# Side-chain replacements in a minibinder against a GFA family protein

The target was a GFA family protein from Alphaproteobacteria.

Target sequence: MDLCGSYTGGCLCGAVRFRAIGEPVSVGWCHCSSCRKHTGAPASCFADYNRDNVEYTKGRPAYFQSSPGVMRGFCAVCGSTLTFEEAAATGMLFLHLGSFDDPSSFEPVTSSHAGERLPWMPA

Starting binder sequence: GFLERMRERFLYYADAFRNSNSKKSRRRAKRFFKWFRENMPKLGLDENPEFAEFGEIAKALLA

A model of the two together, with the target as the first chain:
């Protein structure tokens, strides 16, 4: 049964769309410099999913390998950042929270790389 | 790295489960613990003594 909490999202232009089935494993901030460079934002926020619970319903991301075993997905048409994947996290897909059509129900409760957090970020 | 991120997340959820008055917070922690125990072997975490101990803690908290 995939109907309990199915969430949709995609890129800005609509060329890439996805459906995430069920609740995420975790939702959290990442303050690392690689996430900042990839997105152009002062911090990133991800909903963590088992990959088998995420389906692309239109198109597919293009990918950039930012280091060995790390793939960062984006829309090749509009540039929207969409996904993060790493080999060490076998079977996981990390969806940028801003890619969801309604991200309001996802409350980020953890932070990664807190030591790299920009000093002027809101508390 | 991956191990450091997983440690940070586990400790957060363990603290939230033990100390939060929120049903929503406790439910999120339970979901994380269930996922953690089911996925330790394929993530290679069950051979790391620290994470093996986390697995036993998660088992106890879910009971």
């Amino acid at each position: 049964m995939d109907l309990c909490g199915s969430y949709t999202g995609g890129c800005l232009c609509g060329a890439v769309r996805f459906r995430a089935i069920g609740e995420p494993v975790s939702v959290g901030w990442c303050h690392c410099s690689s996430c900042r460079k990839h997105t152009g934002a002062p911090a990133s926020c991800f909903a963590d999913y088992n990959r088998d619970n995420v389906e692309y319903t239109k198109g597919r991301p293009a990918y950039f390998q930012s280091s060995p075993g790390v793939m960062r997905g984006f829309c090749a048409v509009c540039g929207s950042t969409l996904t993060f994947e790493e080999a060490a996290a076998t079977g996981m897909l990390f969806l940028h929270l801003g890619s969801f059509d309604d991200p309001s129900s996802f409350e980020p409760v953890t932070s990664s790389h807190a030591g790299e957090r920009l000093p002027w970020m809101p508390a | 790295g991956f191990l450091e991120r997983m440690r940070e997340r586990f400790l957060y959820y363990a603290d939230a489960f033990r100390n939060s008055n929120s049903k929503k917070s406790r439910r999120r922690a339970k979901r994380f613990f269930k996922w953690f125990r089911e996925n330790m072997p394929k993530l290679g975490l069950d051979e790391n003594p620290e994470f093996a101990e986390f697995g036993e803690i998660a088992k106890a908290l879910l009971a």

All structures and effects on binding described here were computed by a prediction model, not measured in a laboratory.

1. The first candidate carried p.Glu8Asp in the binder's first helix, and predicted binding was weaker than for the starting design, which remained the template. Glu8 had only grazed target Ser111, Ser112 and His113. Aspartate kept the charge on a shorter side chain, but the complex could not be modelled with confidence, and such light contacts did not explain the loss.

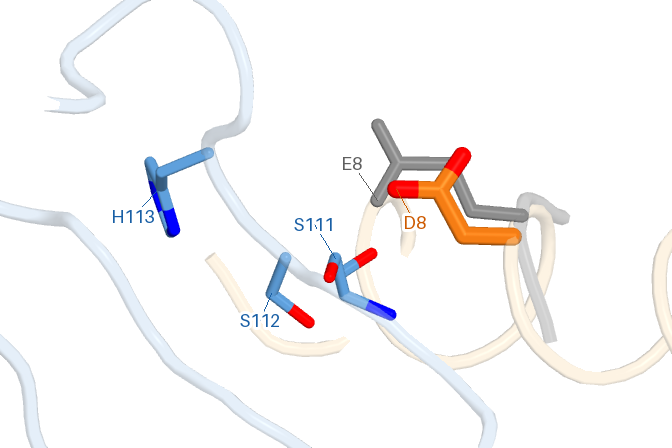
The p.Glu8Asp site beside target Ser111, Ser112 and His113, with the old side chain gray, the new one orange and target residues blue. Only one of the repeated predictions is pictured each time, with dashes for its possible hydrogen bonds; the text goes by what most predictions agree on, which may be fewer bonds.

2. With p.Glu8Asp/p.Phe32Asn, predicted affinity decreased. Phe32, in the binder's second helix, had lightly touched target Val25, a nonpolar neighbor poorly matched to asparagine. No reliable placement emerged, however, and since p.Glu8Asp was unfavorable alone, the effect of Asn32 was unclear.

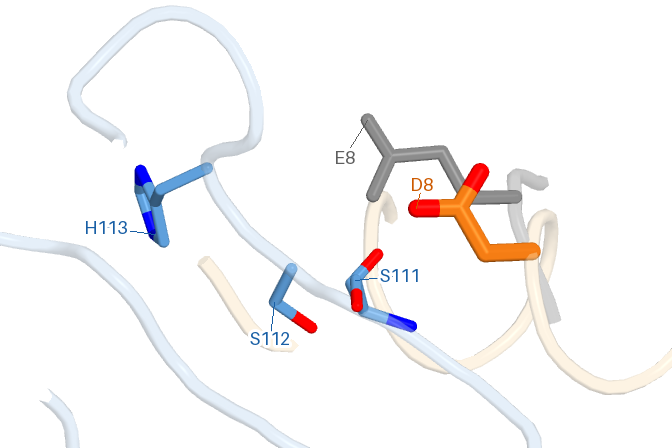
The p.Glu8Asp replacement with target Ser111, Ser112 and His113.

3. The candidate bearing p.Arg5Met was predicted to bind worse. From the first helix, Arg5 had formed a salt bridge with target Glu86 and rested against Ser112 and His113. Methionine is long but uncharged, so loss of the ion pair was a likely cause, although its own contacts were uncertain.

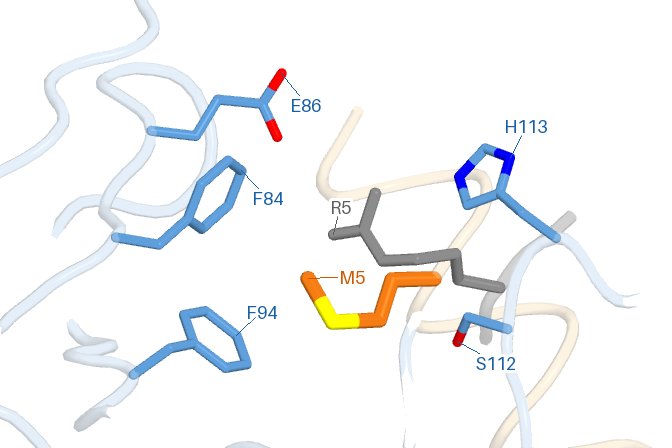
The p.Arg5Met site among target Phe84, Glu86, Phe94, Ser112 and His113.

4. The first-helix pair p.Phe2Lys/p.Glu8Arg was inferior by the score. The ring of Phe2 had lain against target Glu86 and the loop residues Ala88 and Ala89. Removing that ring or reversing the charge at binder position 8 could have been responsible, and no dependable structure was obtained.

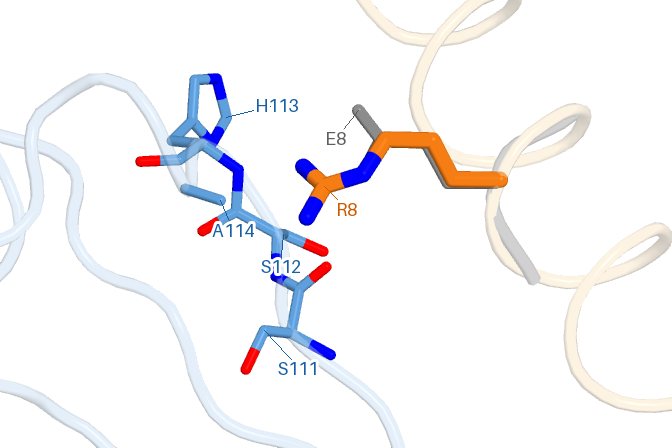
The p.Glu8Arg replacement, overlaid on the template's pose, near target Ser111, Ser112, His113 and Ala114.

5. After p.Arg9Asn/p.Leu43Asn, predicted affinity was essentially unchanged, and the template was retained. In the first helix, Asn9 preserved the hydrogen bonds of Arg9 to target Ser26 and Thr110 but not its salt bridge with Asp48. In the second, Leu43 had leaned on target Ala89 and Thr90, whereas Asn43 touched Ala89 and hydrogen-bonded to the Thr90 backbone. Elsewhere, the backbone of binder Gly1 and Phe2 gained hydrogen bonds to target His113 and Glu86, respectively, while binder Arg5 lost its salt bridge and Tyr13 its bond to target Ser26. Gains and losses may have cancelled.

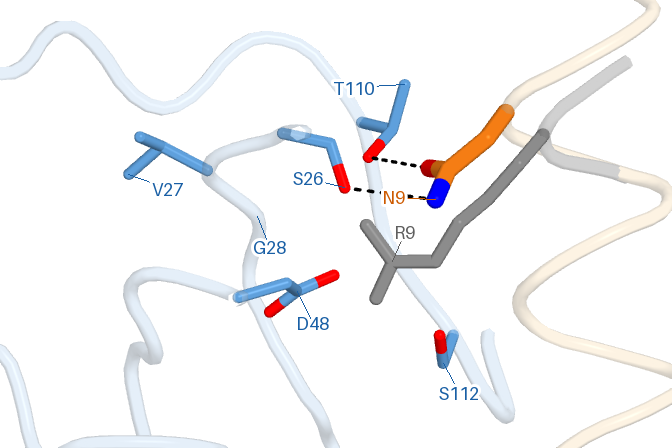
The p.Arg9Asn site with target Ser26, Asp48 and Thr110.

6. Predicted affinity increased with p.Arg9Lys/p.Tyr13His, both in the first helix, and this candidate became the template. Lys9 kept the salt bridge with target Asp48 and lay against Thr110, without the hydrogen bonds of arginine. Tyr13 had hydrogen-bonded to target Ser26 and covered Val109 and Thr110, all of which the smaller His13 only skimmed. Binder Lys24 also gained a salt bridge with target Glu107. Smaller side chains may have let the binder settle differently, but neither replacement could be credited alone.

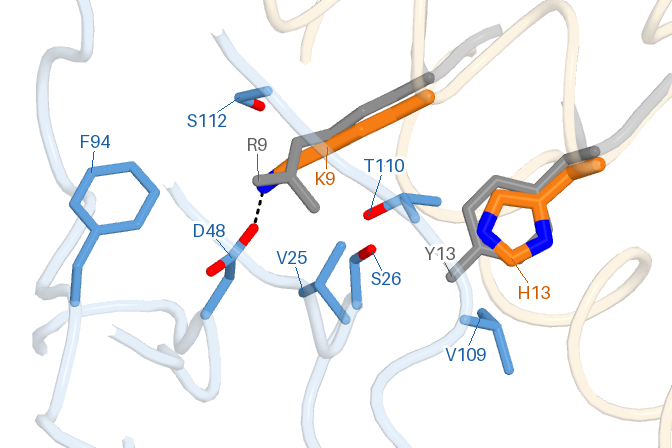
The p.Arg9Lys/p.Tyr13His replacements facing target Ser26, Asp48, Val109 and Thr110.

7. Introducing p.Lys9Met made predicted binding much weaker. Methionine approximates the shape of lysine but cannot form an ion pair with Asp48, on a target strand. Although the new contacts could not be established, the result suggested that this site needed a polar partner.

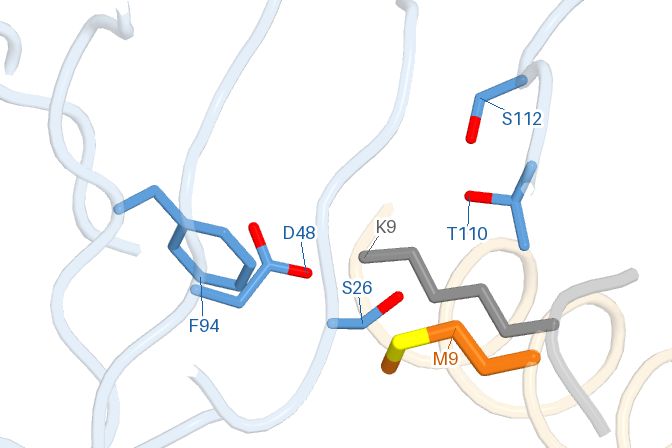
The p.Lys9Met site near target Ser26, Asp48, Phe94 and Thr110.

8. The p.Glu8Gln/p.Arg28His candidate was inferior to the template by the score. Gln8 removed a charge at the edge of the interface, while His28 replaced a second-helix arginine that had paired with target Glu107. The binding geometry was uncertain, and the loss could not be assigned to either change.

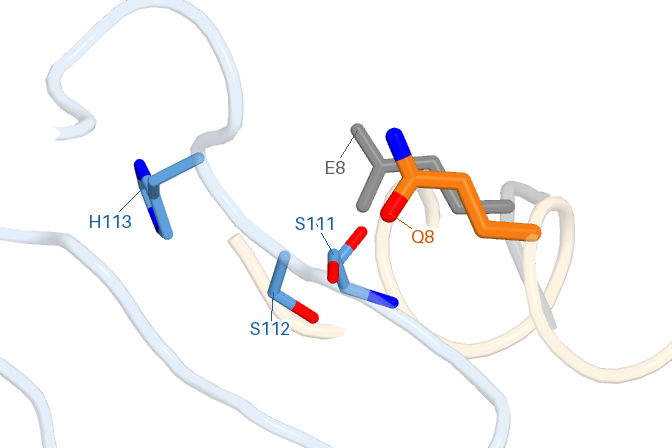
The p.Glu8Gln replacement beside target Ser111, Ser112 and His113.

9. For p.Arg5Thr/p.Lys42Tyr, predicted affinity decreased. Lys42, in the second helix, had made only marginal contact with target Thr90, whereas Arg5 had held the salt bridge to target Glu86. Short, neutral threonine was thus the likelier cause, though it was not tested alone and the model gave no trustworthy arrangement.

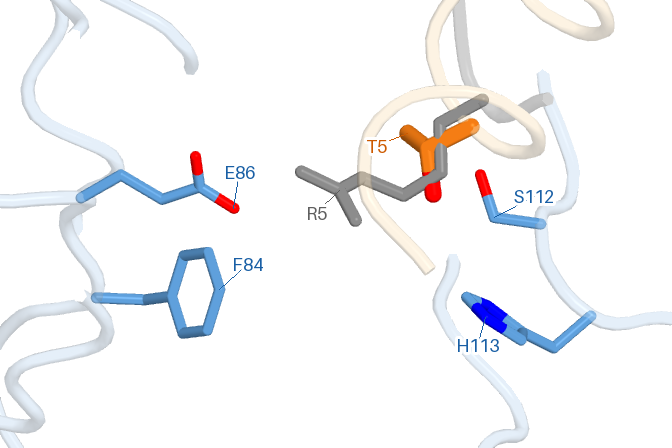
The p.Arg5Thr site with target Phe84, Glu86, Ser112 and His113.

10. The single replacement p.Arg5Tyr gave weaker predicted binding. A ring might have suited the nearby target Phe84 and Phe94, but no convincing fit appeared. Aromatic bulk apparently could not substitute for a positive charge opposite target Glu86.

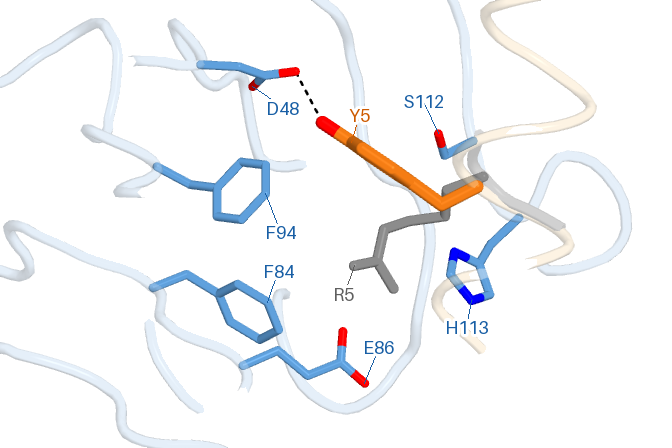
The p.Arg5Tyr replacement among target Phe84, Glu86, Phe94 and His113.

11. With p.His13Asn, the binder was predicted to bind worse. His13 had only brushed target Ser26, Val109 and Thr110, and Asn13 could not be placed reliably. A ring may have covered this patch better than a small amide, but the contacts offered little evidence.

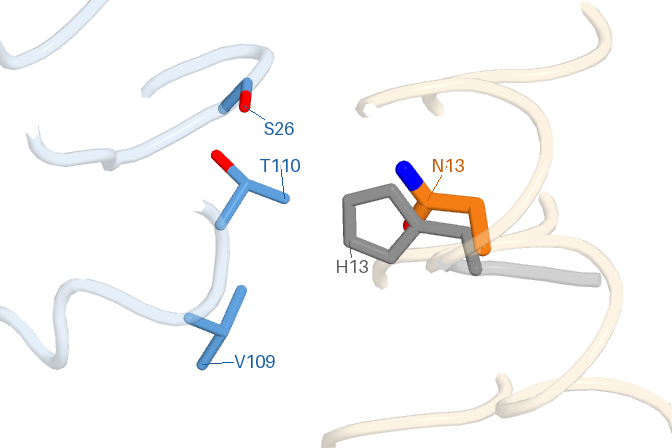
The p.His13Asn site opposite target Ser26, Val109 and Thr110.

12. Combining p.Lys9Arg/p.Phe32Tyr decreased predicted affinity sharply. In the template, Lys9 paired with target Asp48 and Phe32 sat against target Val25. Arginine kept the charge in a bulkier group, and tyrosine added a hydroxyl near a nonpolar surface. Either might have disturbed the fit, although Arg9 had been accommodated in the starting design, and the modelled complex was too uncertain to decide.

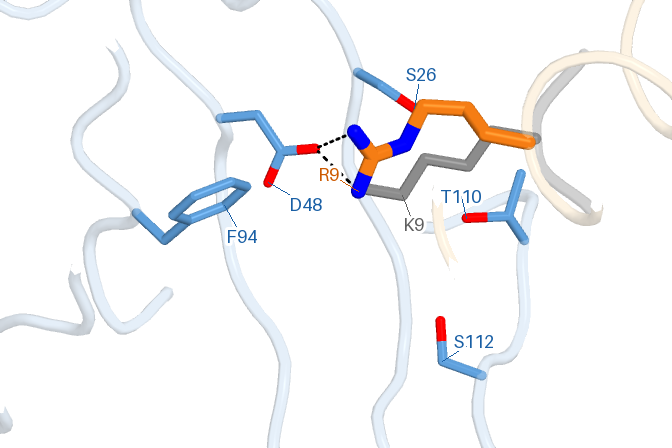
The p.Lys9Arg replacement near target Ser26, Asp48, Phe94 and Thr110.

13. A candidate with p.Arg5Trp/p.Phe32Leu was predicted to bind worse. Tryptophan removed the charge facing target Glu86, and leucine replaced the ring against target Val25. The new contacts were unresolved and the effects inseparable, but the result agreed with the earlier replacements of Arg5.

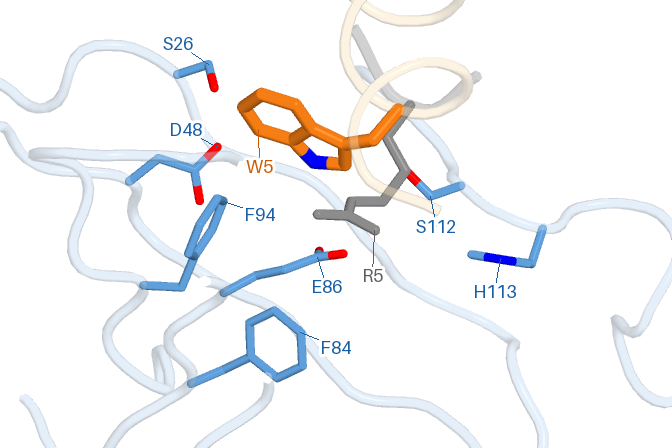
The p.Arg5Trp site among target Phe84, Glu86, Phe94 and His113.

14. Predicted binding was much stronger with p.Glu8Asp/p.Arg28Gln, and both replacements entered the template. Gln28 gave up the salt bridge with target Glu107, but nestled against Ser26, Val27 and Val109 and hydrogen-bonded to the backbones of Val27 and Glu107. An amide suits exposed backbone because it both donates and accepts hydrogen bonds. Asp8 engaged the target more closely than Glu8 had, resting on Ser112 and bonding to the His113 backbone. Binder Arg5 and His13 gained hydrogen bonds to target His113 and Ser26, respectively, while binder Lys24 lost its salt bridge. Because p.Glu8Asp alone had been unfavorable in the starting design, any benefit from it presumably depended on the other replacements present.

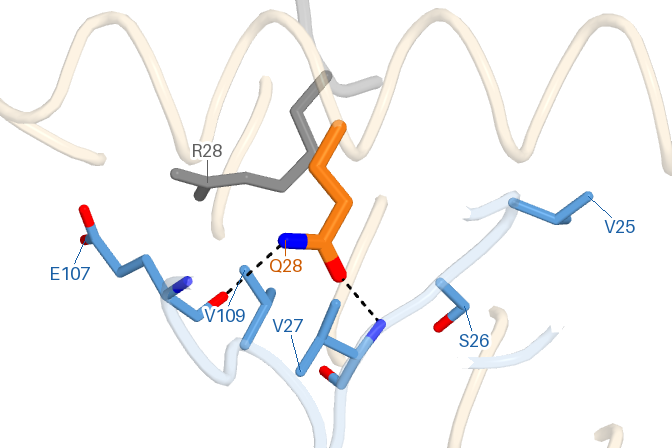
The p.Arg28Gln replacement with target Val25, Ser26, Val27, Glu107 and Val109.

15. The p.Phe2Tyr/p.Ser25Tyr candidate was far inferior by the score. Tyr2 stayed against target Ala88 and Ala89 but lost contact with Glu86. In the second helix, Ser25 had hydrogen-bonded to target Glu107, whereas Tyr25 merely pressed against Glu107 and Val109. Binder Ser22 also lost its bond to Glu107, and binder Arg5 parted from target His113. The added bulk probably disrupted these polar contacts, though the share of each tyrosine was unknown.

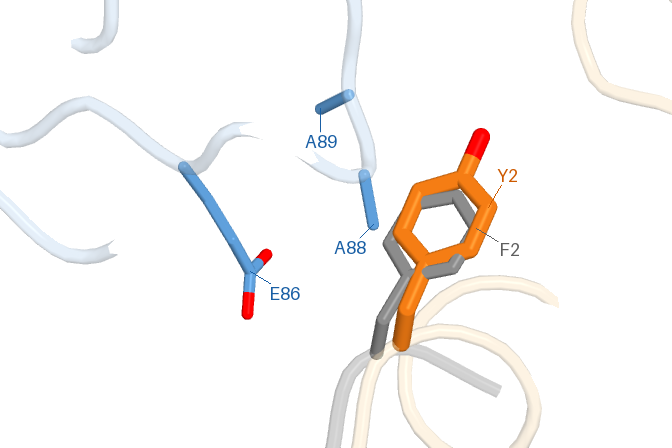
The p.Phe2Tyr site beside target Glu86, Ala88 and Ala89.

16. The first-helix replacement p.Tyr12Gly was superior by the score and was kept. Tyr12 had lain across target Val109, Thr110 and Ser111, while Gly12 scarcely reached the first two. Binder Arg5 lost its hydrogen bond to target His113, and binder Lys9 its contact with target Thr110. These losses did not explain the improvement, particularly as glycine usually destabilizes a helix.

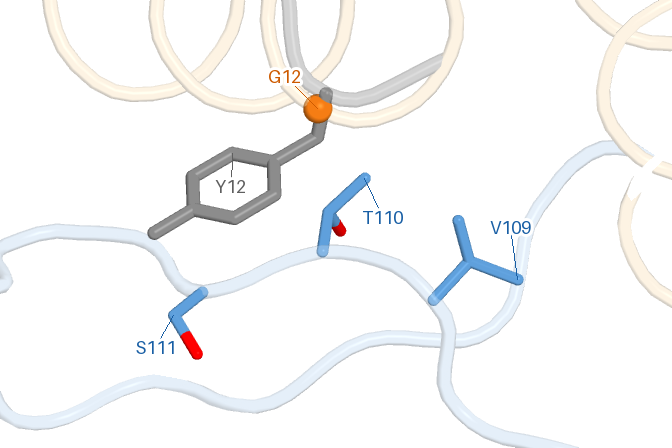
The p.Tyr12Gly replacement opposite target Val109, Thr110 and Ser111.

The best design overall was candidate 16, which carried p.Glu8Asp/p.Arg9Lys/p.Tyr12Gly/p.Tyr13His/p.Arg28Gln. It was predicted to bind far better than the starting design, and its interface was modelled with confidence.

Final binder sequence: GFLERMRDKFLGHADAFRNSNSKKSRRQAKRFFKWFRENMPKLGLDENPEFAEFGEIAKALLA

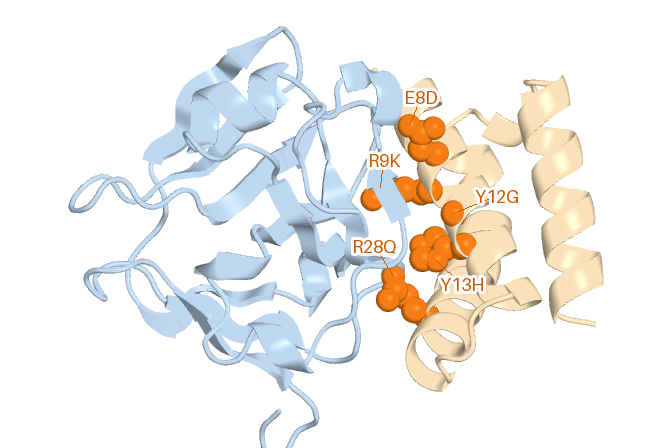
The whole final complex, with the target pale blue, the binder pale orange and side chains that differ from the start as orange spheres.

Against this target, the predictions favored two positive charges on the binder's first helix: arginine at position 5 for target Glu86 and lysine at 9 for target Asp48. Around them, the preferred design had Phe2 against the target's Ala88 and Ala89, His13 bonded to target Ser26, and Asp8 bonded to the target's His113 backbone, although Asp8 was favored only in combination. Position 12 needed no large side chain.

On the second helix and the loop before it, the predictions favored neutral hydrogen-bonding groups: Gln28 for the target backbone at Val27 and Glu107, and small serines at 22 and 25 for Glu107. Nonpolar contact came from binder Trp35 on target Val25 and Met92, and from binder Leu43 on target Ala89 and Thr90, though Trp35 was never varied.

The predictions disfavored uncharged residues at binder position 5, methionine at 9 and asparagine at 13. On the less certain evidence of paired replacements, they also argued against replacing Phe2 or Phe32 and against a bulky ring at 25.